# Fitting a nanobody to the strands of an OB domain

This site poses a mixed chemical problem: its strands expose backbone groups that need hydrogen-bond partners, while acidic, basic and nonpolar side chains lie close together. A binder must cover the greasy patches and also compensate polar groups for the water it displaces. The target is an OB domain-containing protein from unclassified Acidobacteriota, possibly a single domain of it.

Target sequence: MELLETKQSATQTTIDIVGQVKNISTREVSGVTVYCDFQDAAGKSVRVVEGQLDTDPLAPNKISTFKISTRSSPEVKRFNVTFAQIFGGRLVTKDSRKP

Starting nanobody: QVQLVESGGGPVEAGGSLRLSCAASGRFFSNHPMAWFRQAPGKEREFLSVLIASVGIVSIADSVKGRFTMSRDPAKITVYLQMNGLKPEDTAVYYCAAKGRGGYHDLNEPDVYDDWGQGTQVTVSS

The two are predicted to dock like this:
Amino acid sequence: MELLETKQSATQTTIDIVGQVKNISTREVSGVTVYCDFQDAAGKSVRVVEGQLDTDPLAPNKISTFKISTRSSPEVKRFNVTFAQIFGGRLVTKDSRKP
Amino acid sequence: QVQLVESGGGPVEAGGSLRLSCAASGRFFSNHPMAWFRQAPGKEREFLSVLIASVGIVSIADSVKGRFTMSRDPAKITVYLQMNGLKPEDTAVYYCAAKGRGGYHDLNEPDVYDDWGQGTQVTVSS
């Protein structure tokens, strides 16, 4: 998988993460779970939200969007995104997001 | 069909430590999130920790961060909650839970977990 972009937006009550991921393998992937790991300033996980790709199954070389939403809270300072399949475990992810 | 059995609870003096275990039986493997919750008398169930072995994430509630840690047996059937610096307010029934449903879920919420153990009592005396 290749993580192309994430955008965070926030209201007083909600944090939204919207992103794009590409299947850079030669096989179709199905049942992809998105884990958004919300972290404090020290990088310690304080909340995990799971979601799904908007496109399932995802064919080789195709891009899917995903969206994760959670409550705003003062301890959340960072996030990281990972992908797994329910029966296949972690999906190796290339991070191609711009600094 | 997953059965979860907690153990390791009991009485302990303030400042003491306990290690809780949750043994899973049946067809349970590490791809599913496993969590610890507790419920004190008259209160709602409180999230403590979740481990998602498939992606290597351990999340711990801010209220117990620095005192509680969650780990897993490398053999993949038992999870632990190490509790240090125990206080009387930690007195509760401690529950292990496992999630089997896919979808869109906040893993800190108790209602997203499909399987629950019967609980183990922890009583912290002053």

Every structure and change in binding described here is computed, and none is measured. Each candidate is compared with the parent sequence, the best design up to that point. Residues belong to the nanobody unless marked as the target's, and numbering is sequential along each chain. CDR1, CDR2 and CDR3 are the nanobody's variable loops.

## CDR3 along the central strand

What happens when Leu107 in CDR3 is mutated to Phe?

Prediction: Binding stays about the same, and Leu remains. Both residues pack against target Val48 and share a backbone hydrogen bond with it. The ring also reaches target Tyr35 and Glu50, but with contacts shifting elsewhere, the added surface brings no net gain.

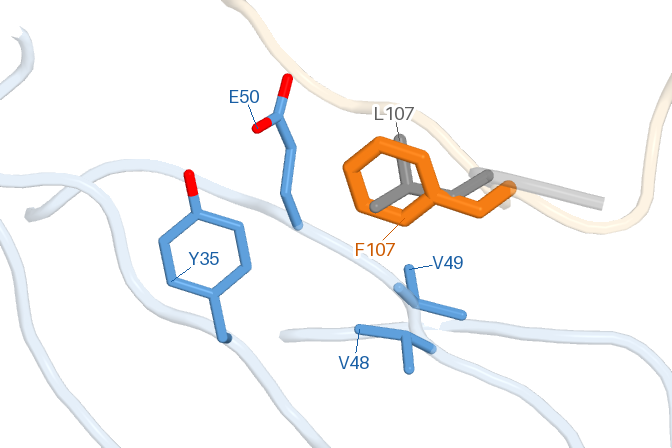
Leu107 to Phe near target Tyr35, Val48 and Glu50, with the old side chain gray, the new one orange and target residues blue. Only one of the repeated predictions is pictured each time, with dashes for its possible hydrogen bonds; the text goes by what most predictions agree on, which may be fewer bonds.

How does Tyr104 to Ser, in the same loop, fare?

Prediction: It draws level with the parent sequence and is not kept. Tyr lies against target Val49 and Ile68 and hydrogen-bonds to the backbone of target Ser69, whereas Ser only grazes the area. The ring apparently contributes little.

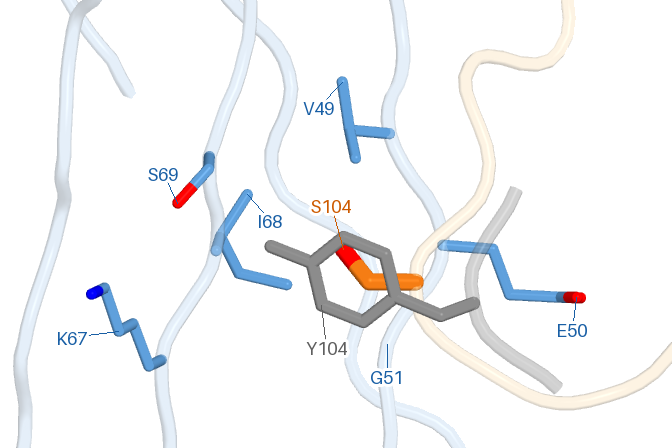
Tyr104 to Ser beside target Val49, Ile68 and Ser69.

## CDR1 and CDR2 around target Tyr35

What does Pro33 to Lys do in CDR1?

Prediction: The modelled interaction gets stronger, and this candidate becomes the parent sequence. Pro scarcely reaches target Tyr35. Lys packs against it, hydrogen-bonds to it and forms a salt bridge with target Glu50. A long hydrocarbon stem with a positive tip plausibly suits an aromatic ring next to an acid.

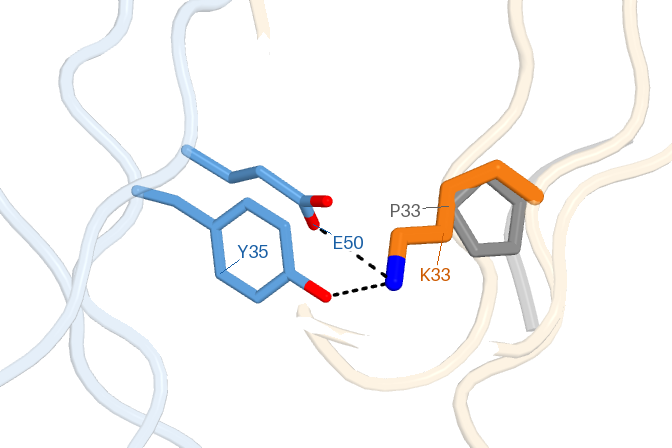
Pro33 to Lys with target Tyr35 and Glu50.

And Val55 to Tyr in CDR2?

Prediction: This candidate comes out far behind, so Val stays. Val nestles against target Tyr35 and Arg90, but with Tyr the nanobody cannot be placed reliably. The ring may be too large for the space, though there are no trustworthy new contacts to confirm that.

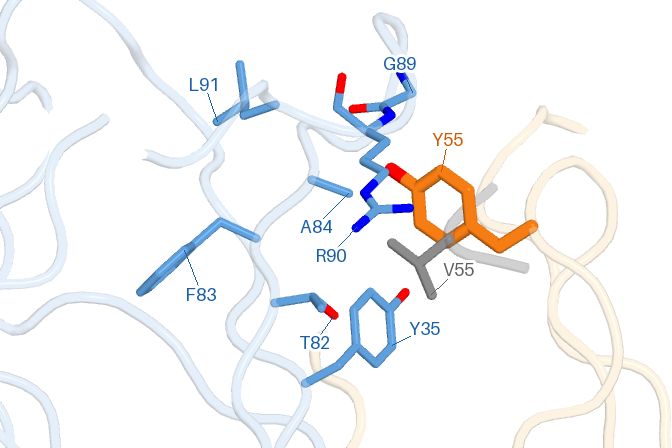
Val55 to Tyr, overlaid on the parent pose, near target Tyr35, Thr82 and Arg90.

## CDR3 beside target Ser69

What follows from Tyr104 to His?

Prediction: Modelled binding hardly moves, and Tyr is retained. In the current parent sequence, Tyr rests on target Gly51 and Ile68. His keeps that packing and adds target Ser69, including a hydrogen bond to its backbone, without a detectable benefit.

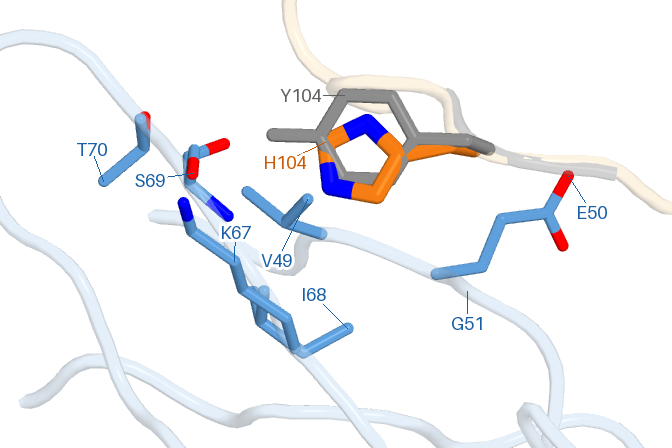
Tyr104 to His beside target Gly51, Ile68 and Ser69.

What about Tyr104 to Phe?

Prediction: The two perform alike in silico, so Tyr stays. Without the hydroxyl, the ring still meets target Gly51 and exchanges target Ile68 for target Gln52. Since Ser, His and Phe all match Tyr, this position seems permissive.

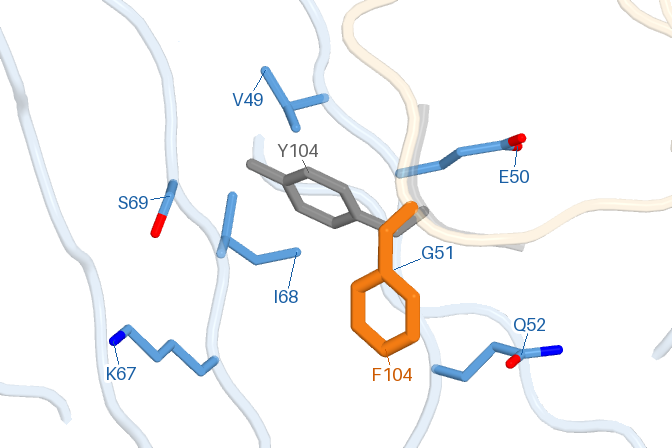
Tyr104 to Phe beside target Gly51, Gln52 and Ile68.

How does the design respond to Asp106 to Trp?

Prediction: The mutation is expected to weaken binding and is dropped. Asp lies against target Arg47 and Val49. Trp keeps the valine contact but leaves the arginine, reaching target Thr70 and Arg71 and bonding to the backbone of target Ser69. An acid near target Arg47 may be worth more than this wider coverage.

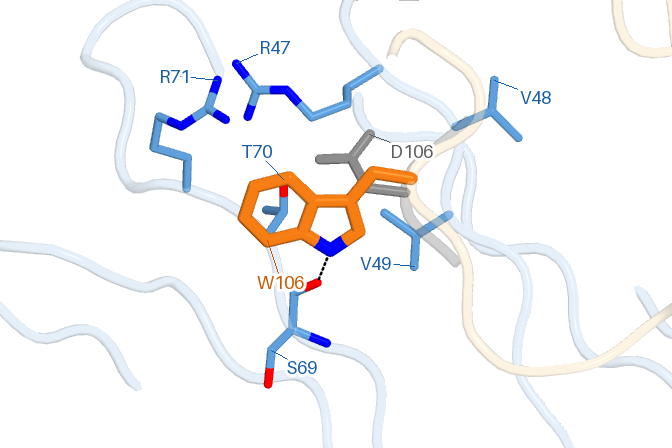
Asp106 to Trp among target Arg47, Val49, Thr70 and Arg71.

## Across the binding face

What is the joint effect of Ser59 to Ala in CDR2 with Gly102 to Arg and Gly103 to Ser in CDR3?

Prediction: The candidate underperforms in silico and is set aside. Ala loses the hydrogen bonds that Ser59 makes to target Ser45 and to the backbone from target Ser45 through Arg47. Where the glycines make little contact, Arg102 engages target Gly31, Thr33, Gln52 and Asp56, and Ser103 bonds to target Glu50. The missing hydroxyl may outweigh these gains, but the mutations are not tested separately.

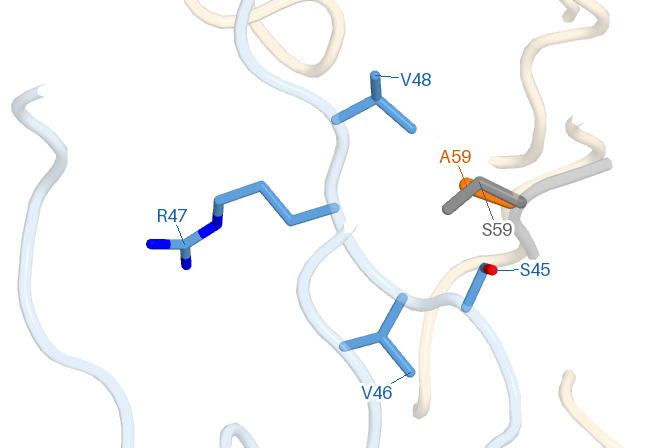
Ser59 to Ala beside target Ser45, Val46 and Arg47.

What if Asn31 to Asp in CDR1 accompanies Gly102 to Arg and His105 to Tyr in CDR3?

Prediction: This combination comes out ahead, and all three enter the parent sequence. Asp31 stays against target Ile86 but trades a hydrogen bond to that backbone for one to target Tyr35. Arg102 reaches where Gly cannot, packing against target Gly31 and Ile86 and bonding to target Thr33 and the backbone of target Val32. Tyr105 preserves the backbone pairing and packing of His with target Glu50. The arginine's reach may help, but credit belongs to the set.

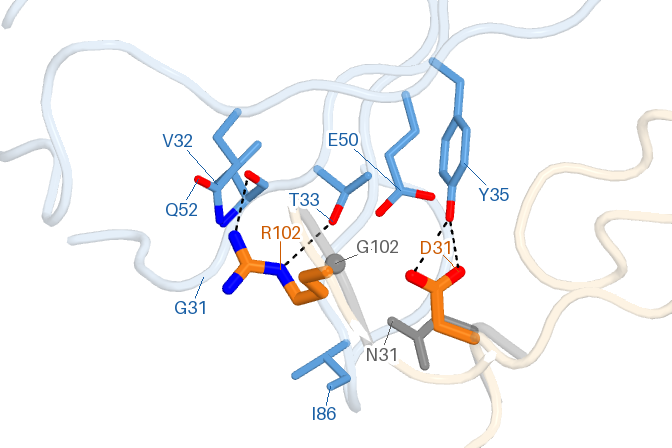
Gly102 to Arg and Asn31 to Asp near target Val32, Thr33, Tyr35 and Ile86.

How do Ser30 to Pro, Ser59 to Asp and Asp106 to Pro, one in each CDR, fare together?

Prediction: They fall far behind, with no dependable binding pose, and are discarded. In the parent sequence, Ser30 bonds to the backbone of target Ile86, Ser59 to the strand around target Val46, and Asp106 to target Arg47 and Thr70. Proline removes polar groups and restricts the backbone, while Asp cannot normally donate a side-chain hydrogen bond as Ser does. Any of these could contribute.

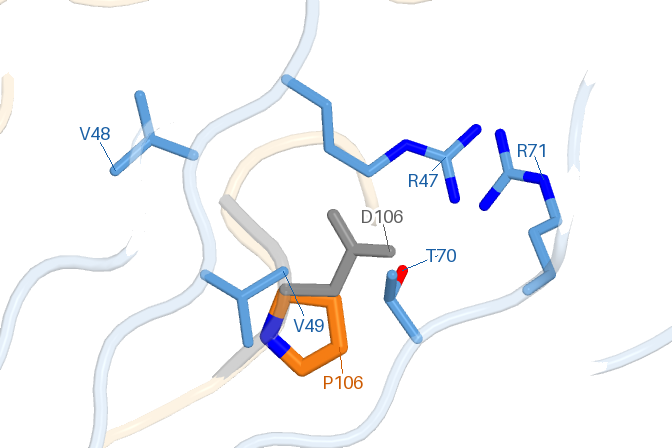
Asp106 to Pro, overlaid on the parent pose, near target Arg47, Val49 and Thr70.

## Around target Glu50

What comes of Lys99 to Leu in CDR3?

Prediction: Leu outperforms Lys in silico and is carried forward. Lys99 forms a salt bridge with target Glu50, whereas Leu has no persistent target contact, so the contacts do not explain the gain. Perhaps Lys33 already satisfies that acid, making another nearby positive charge costly to bury. Meanwhile, Asp31 shifts from target Ile86 to target Phe87.

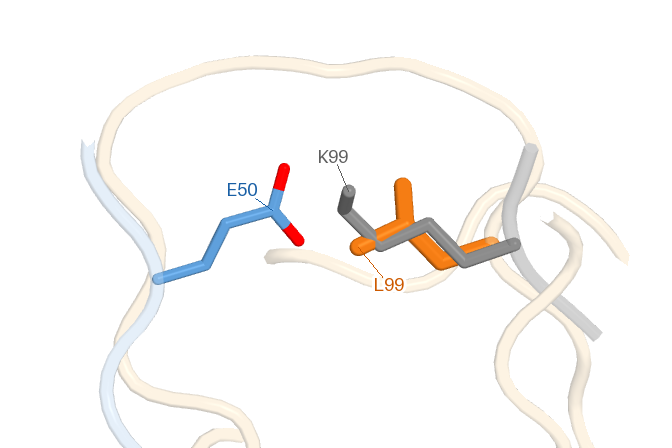
Lys99 to Leu near target Glu50.

## CDR2 and its neighbors

Where does Ser54 to Ile in CDR2 leave the design?

Prediction: Computed binding is essentially unchanged, and Ser stays. The backbone hydrogen bond with target Arg90 gives way to packing against target Tyr35, Ala84 and Gly89. This looks like an even exchange of polar for nonpolar contact.

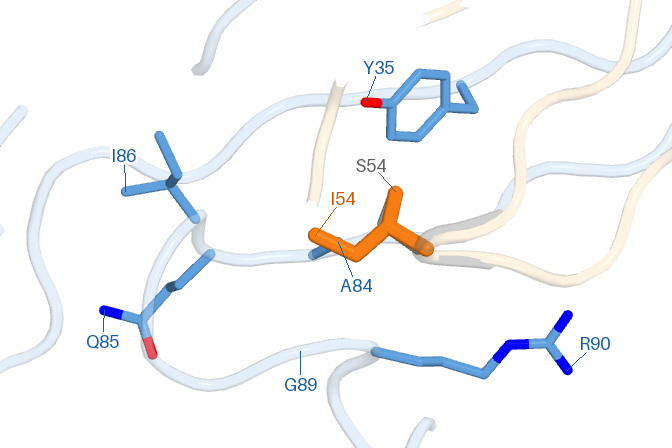
Ser54 to Ile among target Tyr35, Ala84, Gly89 and Arg90.

What happens with Lys33 to Pro in CDR1, plus Ser54 to Ala and Ile57 to Val in CDR2?

Prediction: The modelled interaction gets weaker, and the parent sequence stands. Pro gives up the salt bridge to target Glu50, and the shorter Val only brushes target Asp37, where Ile packs. Ala54 retains the backbone bond to target Arg90. The result fits the earlier benefit of Lys33, although the other mutations may share responsibility.

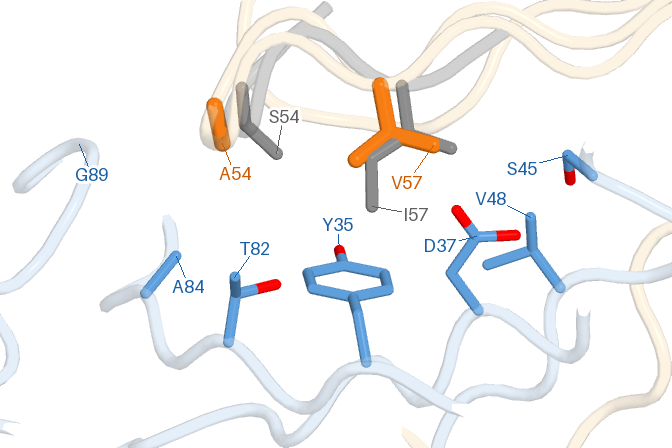
Ser54 to Ala and Ile57 to Val near target Tyr35, Asp37 and Val48.

## Around target Thr33 and Ile86

How does Arg102 to Leu in CDR3 compare?

Prediction: It comes out behind and is not adopted. Leu still packs against target Ile86 but loses target Gly31 and the hydrogen bonds to target Val32 and Thr33. The neighboring Gly103 also loses its bond to target Glu50. Nonpolar contact alone seems a poor substitute here.

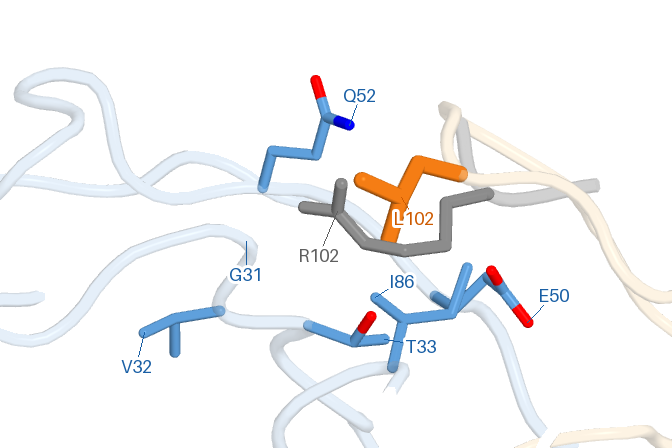
Arg102 to Leu beside target Val32, Thr33 and Ile86.

What does Asp31 to Glu in CDR1 change?

Prediction: It makes no appreciable difference, and Asp remains. Both acids lie against target Phe87 and hydrogen-bond to its backbone. The longer Glu also touches target Ile86, which apparently adds little.

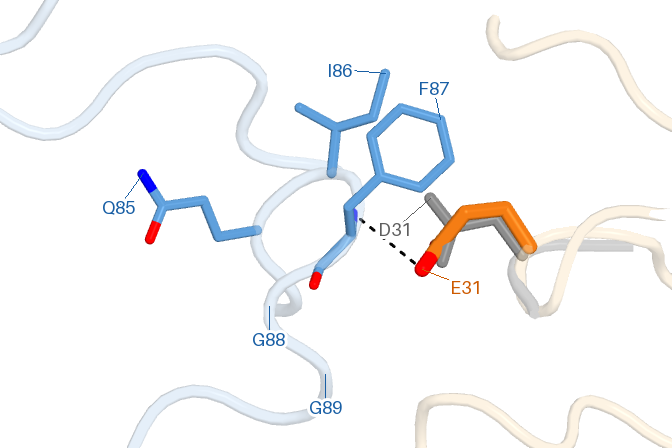
Asp31 to Glu beside target Ile86 and Phe87.

## CDR2 and CDR3 across the strands

What results from Ser54 to His in CDR2 with Arg102 to Glu and Leu107 to Ile in CDR3?

Prediction: Binding is predicted to weaken sharply, and the candidate is dropped. The original residues bond to the backbone of target Arg90, Val32 and Val48, respectively, but no reliable pose emerges for their replacements. Added bulk, reversed charge and branching near the backbone are all possible causes that cannot be separated here.

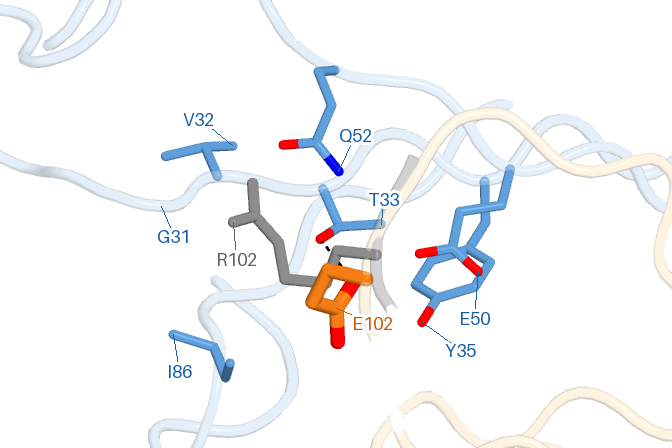
Arg102 to Glu, overlaid on the parent pose, near target Val32, Thr33 and Glu50.

What is the effect of Ile57 to Asp in CDR2?

Prediction: The modelled interaction gets much weaker, so Ile stays. Asp gains a salt bridge with target Arg90 but gives up the packing against target Asp37. Ile52 also loses target Val48, and Ser54 loses its backbone bond to target Arg90. Placing one acid near another may unsettle the whole loop.

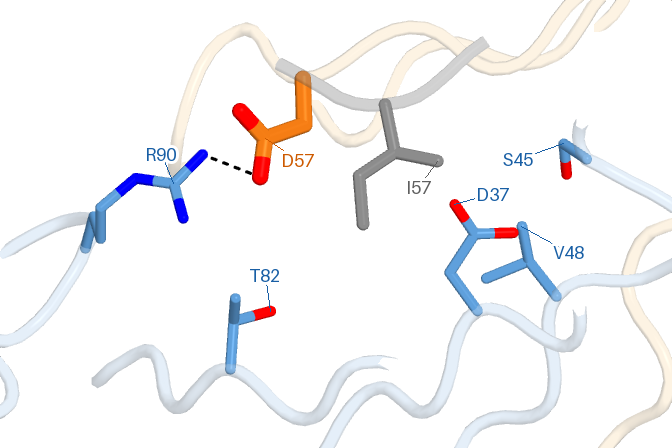
Ile57 to Asp near target Asp37, Val48 and Arg90.

And Arg102 to Ser in CDR3?

Prediction: The candidate runs level with the parent sequence, which keeps Arg. Ser sheds the arginine's packing but retains a hydrogen bond to target Thr33, and Gly103 gains a backbone bond with target Gly51. Given the result with Leu, hydrogen bonding may matter more here than length or positive charge.

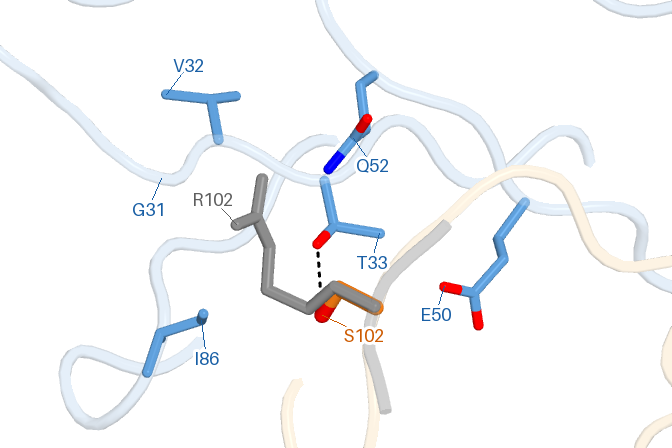
Arg102 to Ser beside target Gly31, Thr33 and Ile86.

## The interface as a whole

The best design carries Asn31 to Asp, Pro33 to Lys, Lys99 to Leu, Gly102 to Arg and His105 to Tyr. It comes out far ahead of the starting nanobody in the prediction, with a confidently modelled interface.

Final sequence: QVQLVESGGGPVEAGGSLRLSCAASGRFFSDHKMAWFRQAPGKEREFLSVLIASVGIVSIADSVKGRFTMSRDPAKITVYLQMNGLKPEDTAVYYCAALGRRGYYDLNEPDVYDDWGQGTQVTVSS

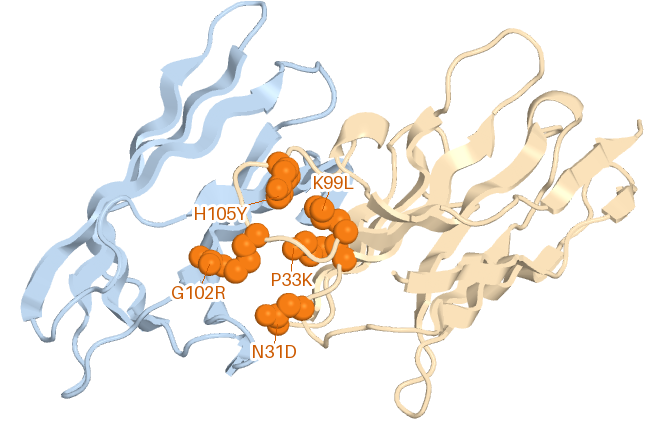
The final complex, with the target pale blue, the nanobody pale orange and side chains that differ from the start as orange spheres.

The predictions favor a binder that satisfies the target's exposed backbone. Ile60, Leu107 and Tyr105 pair backbone to backbone with target Ser45, Val48 and Glu50, respectively, and the small hydroxyl side chain of Ser59 bonds along the same strand. Ile52, Val55 and Ile57 supply compact nonpolar packing nearby.

For side chains, they favor Lys at binder position 33 facing target Glu50, Leu over another Lys at 99, a hydrogen-bond donor such as Arg or Ser at 102, and Asp at 106 beside target Arg47. Binder position 104 accepts varied residues, while 31, 54 and 107 tolerate Glu, Ile and Phe, respectively.

They disfavor a large ring at binder position 55 or 106, an acid at 57 and Leu at 102. Replacing Ser59 also looks risky, though that evidence comes only from combined mutations. On this surface, an added contact or salt bridge does not by itself ensure stronger predicted binding.